Mutations in a minibinder against a Rhizophagus TLDc domain-containing protein

The target was a TLDc domain-containing protein from Rhizophagus.

Target sequence, possibly a single domain of the protein: MPQSFNLILRGSRDGFDAGTFHLKCDNQGATIIVAKIKGVDKIVRGYNPLDWEGRQLKSTQDSFIFSFESYDVYEGNIGRVIEPGNAIVCDPSWGPLFGNYNNDSNDLTMNAYGKWTSATNAYPSINISRKFEVEDYEVYQVVNQVDN

Starting binder sequence: MRRLTDDELIYAILATMYRTGEVRSPERNVLKLSKVLNAVTERDIPIEKVRAMYERAKREIEAQ

This is the structural model for those sequences.
């Protein structure tokens, strides 16, 4: 089955701020995010099956986040959301935001200025630094055909 | 919202591996994809099924 997989944002091309993220990614449906962490050989990914548009918490059982080193195969910390009611937060003042939790405990997010944080709450641990910068990140639109 | 099928997930991950320069030998790619797929779906999918999905996805990506 053919699947469209379109690059809609690259940080180094388009900008690393939250405004750019929403300009490019809102109303694009499901997306996969790929970020290369600065200073270590790790790449983190996140899949949002919904949409980034709005200011609201969105529930899903189908979002996931994970990380690997780029060159090695090993047991990573990988998993689908374990608290679906806290899966995705859409907020125009933030970039991508996986895991709704208080007090800076979101599972994977980028702030307004392109600074990233990680925690372990709504998703299994992905074993990356609590605060990090990226060398670059990309967002891909995942387009599927749905028959009724 | 529909959940990604196993093939769709393999395709998406592999496509991003091409973009990031993560692609290696077929055996290494299949092992990584198997770990991701099994962890995300919470199943124990036989490696040969993952290999078949990998080969299909690879052909589609390279044909573009």

Nothing was measured here; all structures and effects on binding were computed predictions.

Variant 1. The first mutation was A to L at position 15, in the binder's first helix, where the alanine rested against target F5. Predicted affinity improved greatly over the starting design, and this became the baseline. The leucine lay against target Y140, while binder R2 gained contacts with target A30 and V142 and a backbone hydrogen bond with P49. The larger nonpolar side chain probably covered aromatic surface that alanine could not reach.

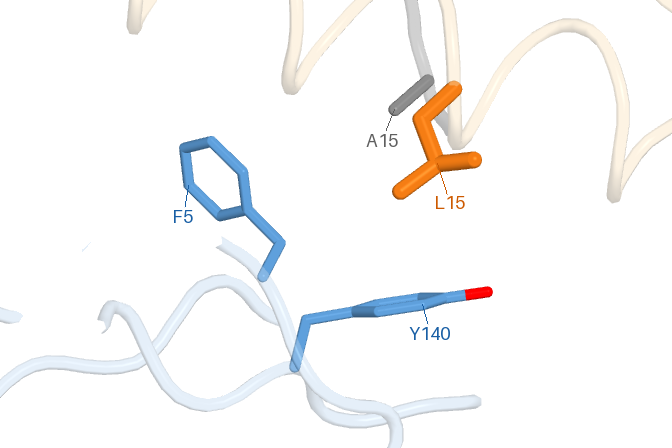
A to L at binder position 15, with the old side chain gray, the new one orange, and target F5 and Y140 blue. In every panel, a dashed line is a polar contact in that particular model; the text counts only contacts that most of the models share.

Variant 2. Next came M to R at position 17, a first-helix residue that only grazed target R45. Predicted binding suffered badly, and the baseline stood. The binder could not be placed reliably, perhaps because the new positive charge was repelled by that target arginine.

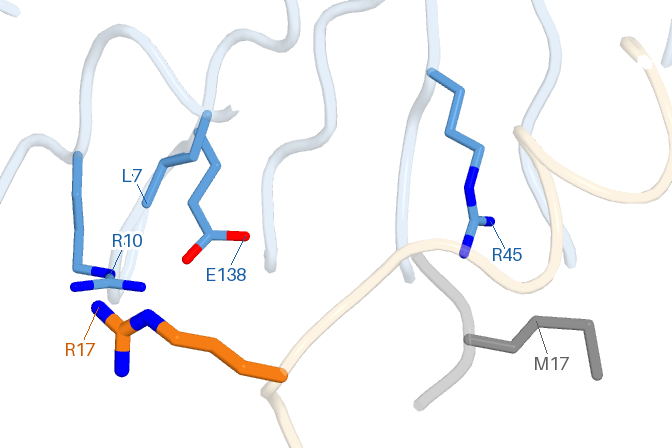
M to R at position 17, overlaid on the earlier pose, with target L7, R10, R45 and E138.

Variant 3. R to H at position 3 was paired with L to W at position 9. The arginine, in the binder's opening loop, formed a salt bridge with target D62, and the first-helix leucine touched target F64. The binding prediction was a gain, and both mutations joined the baseline. Binder H3 merely brushed target Y47, but W9 spanned target Y47, F64 and F66. A broad indole suits such an aromatic patch and seemed the likelier contributor, although neither mutation was tried alone.

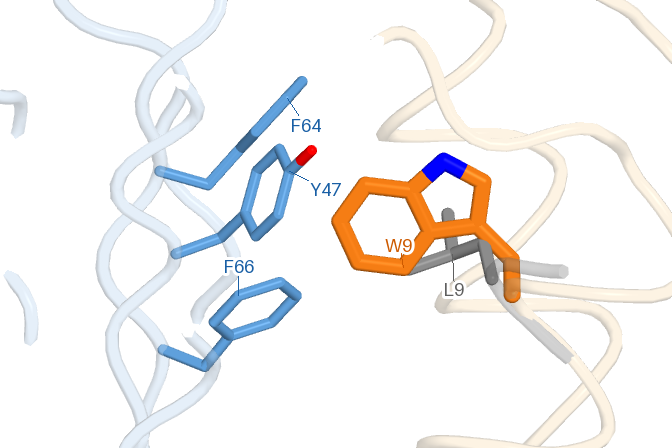
L to W at position 9, with target Y47, F64 and F66.

Variant 4. This combined E to D at position 8 with E to A at position 22. Binder E8, in the first helix, leaned on target F5; E22, in the loop between helices, touched target I43 and S70 and formed a salt bridge with R45. Modelled affinity was far lower than the baseline's, and neither mutation was kept. No dependable pose emerged. Losing the salt bridge was a plausible cause, but the shorter side chain at position 8 could also have mattered.

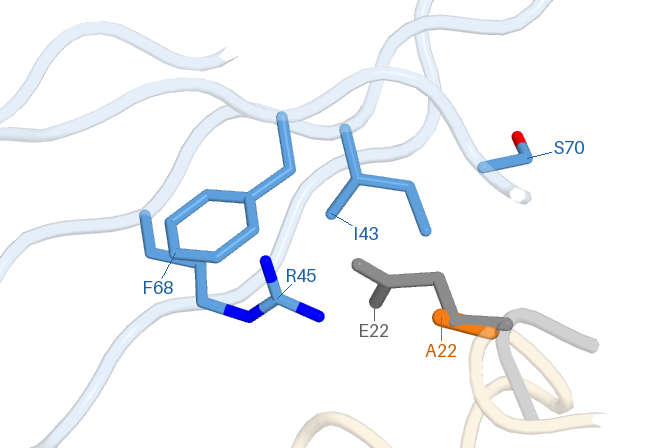
E to A at position 22, with target I43, R45, F68 and S70.

Variant 5. The mutation was R to L at position 2, in the opening loop. The arginine lay across target A30 and V142, hydrogen-bonded to the backbone of target V143, and used its own backbone to bond with target Y47 and P49. Predicted affinity declined steeply from the baseline, so arginine stayed. Leucine only skimmed target Y47, and binder L4, E8 and W9 also lost contacts. Arginine's reach and polar tip probably helped hold this end of the binder down.

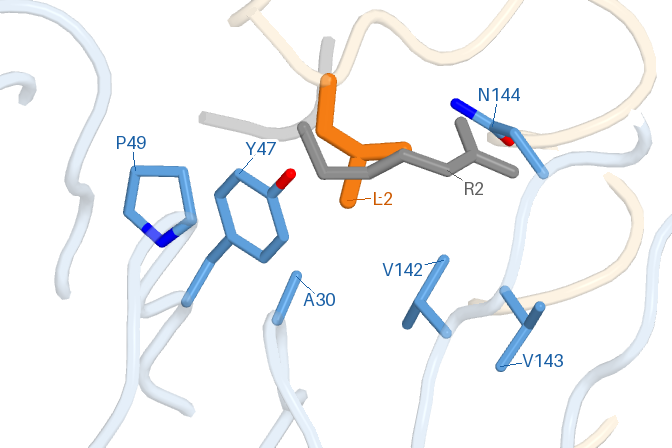
R to L at position 2, with target A30, Y47, P49, V142 and V143.

Variant 6. T to V at position 16 altered a first-helix residue that touched target V34 and Y140 and hydrogen-bonded to R45. Binding was predicted to suffer severely, and the mutation was dropped. The complex had no trustworthy arrangement. Since valine is nearly threonine's shape but lacks its hydroxyl, the bond to target R45 was the likely missing piece.

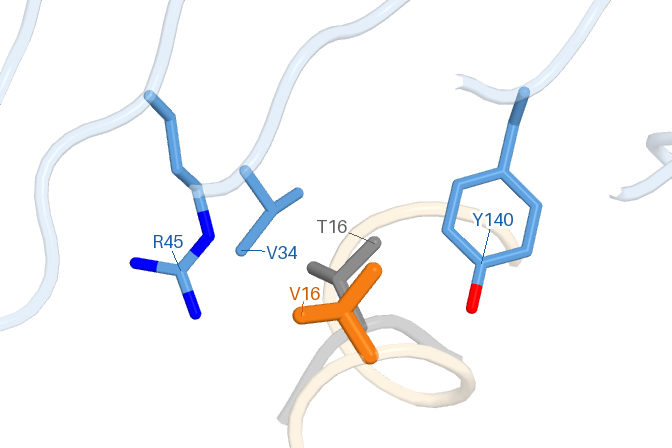
T to V at position 16, with target V34, R45 and Y140.

Variant 7. R to F at position 2 came with A to Y at position 12. The arginine tied the opening loop to the target around A30 and V142, and the first-helix alanine sat against target F5. The computed result for binding was a large loss, leaving the baseline unchanged. Binder Y12 reached target I32 and V142, but F2 hardly met target A30, and binder M1 left target L50. Either the loss of arginine or crowding by tyrosine could have unsettled the fit.

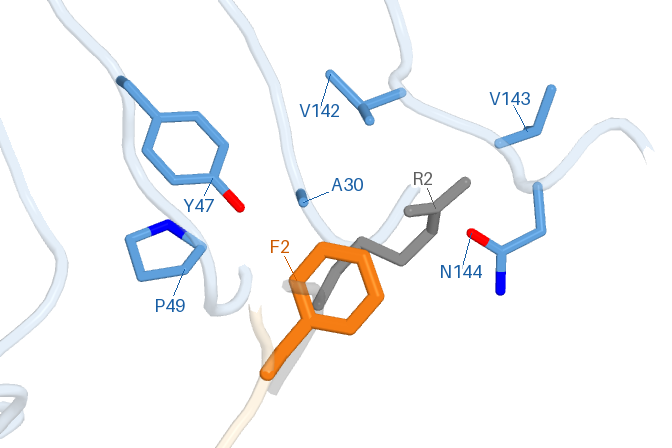
R to F at position 2, with target A30, Y47, P49, V142 and V143.

Variant 8. In the second helix, V to R at position 36 replaced a side chain nestled among target F66, F68 and I78. Expected affinity was much lower than the baseline's, and valine was retained. No reliable binding mode was found, presumably because a long, charged residue was a poor match for this hydrophobic patch.

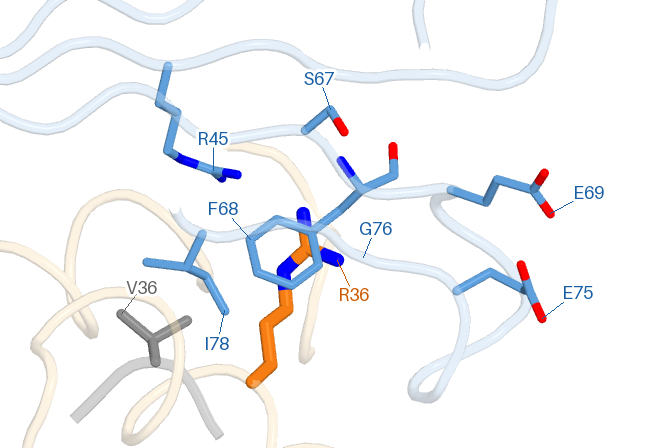
V to R at position 36, overlaid on the earlier pose, with target residues including R45, F68 and I78.

Variant 9. E to Q at position 22 neutralized the loop residue that touched target I43 and S70 and paired with R45. Predicted affinity declined from the baseline, so glutamate stayed. Glutamine kept the packing and hydrogen-bonded to target R45 and the backbone of F68. These neutral bonds apparently did not make up for the salt bridge.

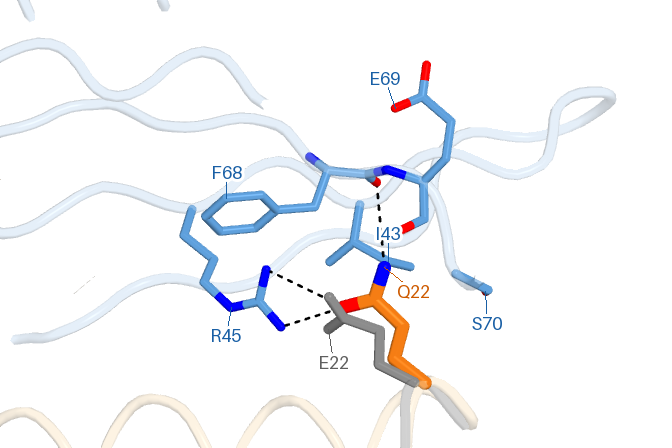
E to Q at position 22, with target I43, R45, F68 and S70.

Variant 10. V to L at position 40 enlarged a second-helix residue that contacted target F64 and F66 and bonded through its backbone to target R80. Modelled binding suffered, and the baseline held. Leucine kept target F64 and the backbone bond but traded F66 for I78, and binder W9 also lost target F66. The extra bulk may have disturbed the neighbouring tryptophan's fit.

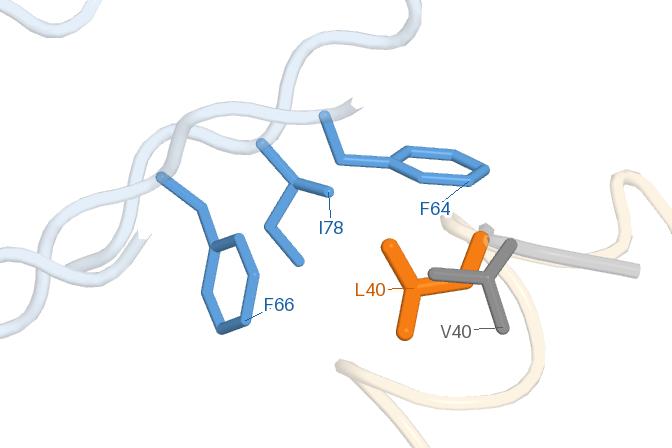
V to L at position 40, with target F64, F66 and I78.

Variant 11. E to Y at position 22 put an aromatic ring in place of the acid paired with target R45. The binding prediction was a heavy loss, and the variant was set aside. Its placement on the target was uncertain. Tyrosine removed the charge, as glutamine had, and its bulk may explain why it fared worse.

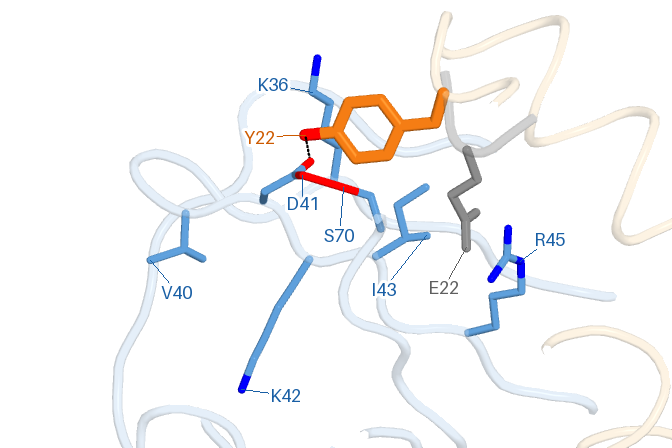
E to Y at position 22, with target residues including K36, I43, R45 and S70.

Variant 12. E to G at position 8 removed the first-helix side chain lying against target F5. Computed affinity was far below the baseline's, so glutamate remained. The glycine backbone hydrogen-bonded to target N144, but the binder's opening loop lost contacts with target A30 and L50 and its backbone bond to P49. Glycine may have loosened the helix and shifted the loop ahead of it.

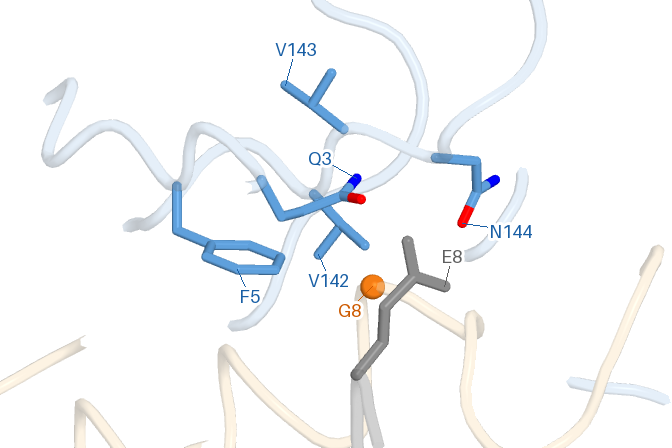
E to G at position 8, with target Q3, F5, V142 and N144.

Variant 13. T to D at position 16 was combined with A to Y at position 39. The threonine met target V34, Y140 and R45, and the second-helix alanine touched target I78. Predicted affinity fell sharply from the baseline, and neither was carried forward. Binder D16 formed a salt bridge with target R45, while binder E22 lost its own. Binder Y39 contacted target F64 and I78 and bonded to the target backbone, but binder V36 lost target F66. The acids may have competed for one arginine, or the tyrosine may have displaced its helix.

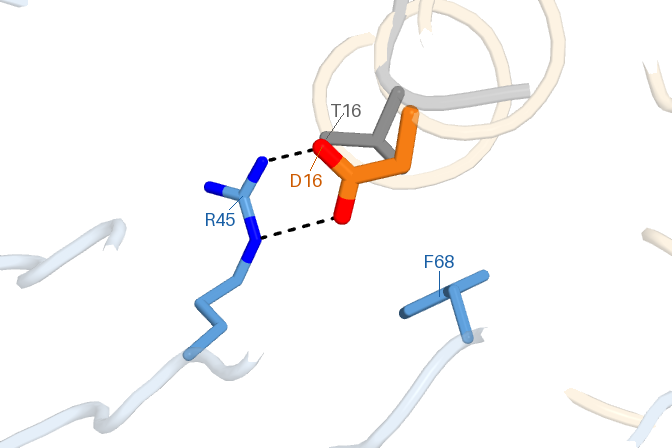
T to D at position 16, with the old binder overlaid on the new pose beside target R45 and F68.

Variant 14. W to L at position 9 and L to A at position 15 restored two starting residues. The tryptophan covered target Y47, F64 and F66, and the leucine met target Y140. With this pair, predicted binding suffered greatly, and the baseline was kept. Binder L9 reached only target F64, and A15 made no consistent contact. This fitted a preference for larger hydrophobic side chains here, without separating their contributions.

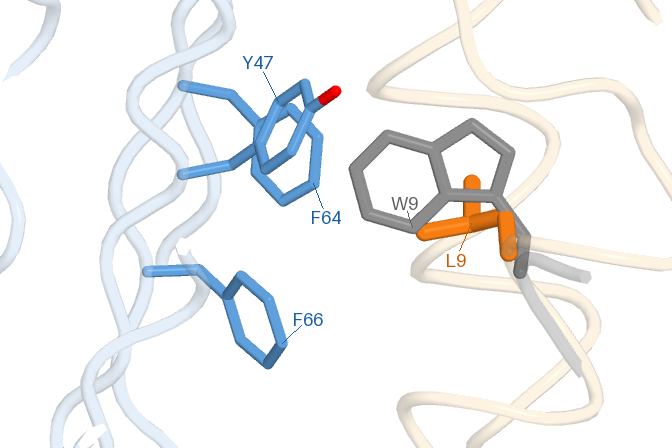
W to L at position 9, with target Y47, F64 and F66.

Variant 15. I to E at position 13 accompanied E to L at position 22. The first-helix isoleucine lightly brushed target R45, the glutamate's salt-bridge partner. The modelled effect on binding was a large loss, and both were discarded. Binder E13 took up the bridge and touched target F68, and L22 still met target I43 and S70, but binder T16 lost its hold on target R45 and Y140. Pairing with that arginine from a new position was apparently not enough.

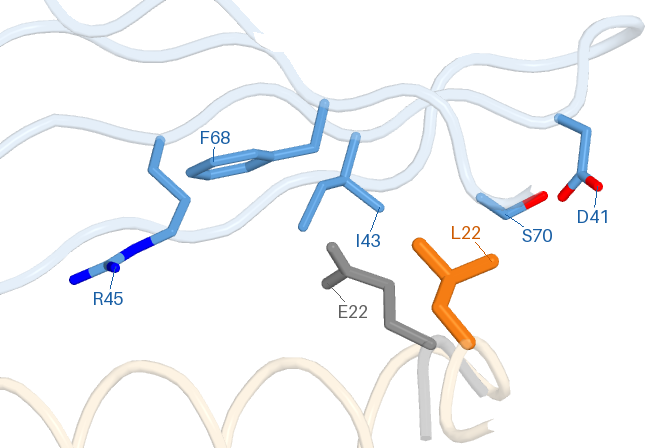
E to L at position 22, with target I43, R45, F68 and S70.

Variant 16. R to K at position 2 was paired with W to I at position 9. The arginine lay along target A30, V142 and V143, and the tryptophan on target Y47, F64 and F66. Predicted affinity was much lower than the baseline's, and neither mutation was adopted. Lysine preserved most of the loop's contacts, bonding to target N144 in place of V143, whereas isoleucine found no stable partner. That suggested, without isolating it, that losing tryptophan was the greater cost.

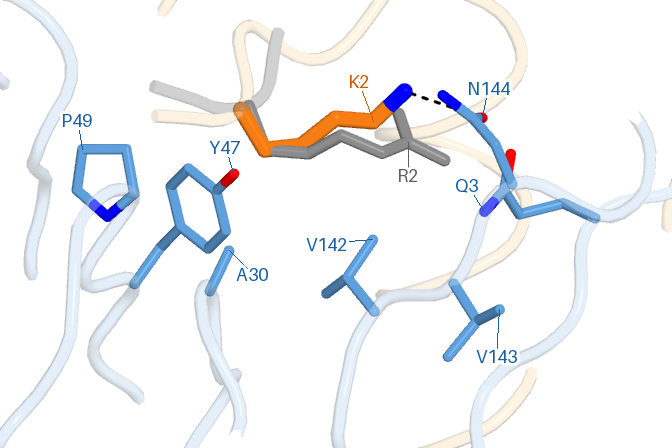
R to K at position 2, with target A30, Y47, P49, V142, V143 and N144.

Variant 17. Y to I at position 11 came with V to G at position 36. The first-helix tyrosine touched target F5, and the valine sat among target F66, F68 and I78. Expected affinity dropped far below the baseline, which again stood. With no reliable pose, contacts could not explain the result. Glycine may have left a hydrophobic gap and weakened the second helix, though losing the tyrosine could have contributed.

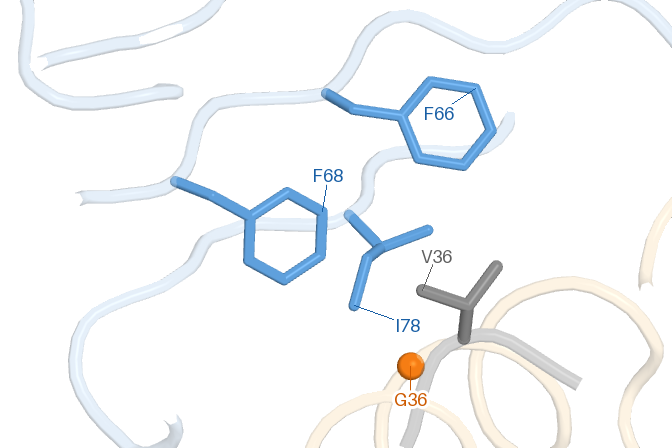
V to G at position 36, overlaid on the earlier pose, with target F66, F68 and I78.

The best design overall was variant 3, predicted to bind far better than the start. It carried R to H at position 3, L to W at position 9 and A to L at position 15.

Final binder sequence: MRHLTDDEWIYAILLTMYRTGEVRSPERNVLKLSKVLNAVTERDIPIEKVRAMYERAKREIEAQ

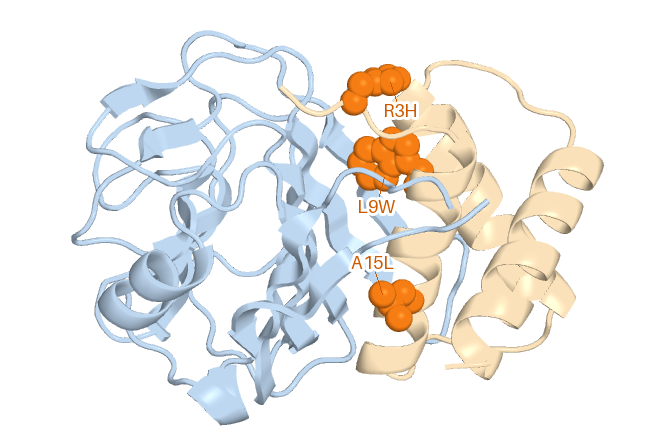
The final complex, with the target pale blue, the binder pale orange, and side chains that differ from the start as orange spheres.

The predictions favored a binder that covered the target's hydrophobic strands with well-fitted side chains: tryptophan at position 9 over target Y47, F64 and F66, leucine at 15 against target Y140, and compact valines at 36 and 40 on the patch formed by target F64, F66, F68 and I78. Around target R45, they favored threonine's hydroxyl at binder position 16 and glutamate's charge at 22. Arginine at binder position 2 appeared to secure the opening loop, with glutamate preferred nearby at 8.

On the binder, the single mutations argued against arginine at 17 or 36, leucine at 2 or 40, glycine at 8, valine at 16 and a neutral residue at 22. Tyrosine at 12 or 39 and acids at 13 or 16 also appeared in designs predicted to bind far worse, but only alongside other mutations, so the case against them was less certain.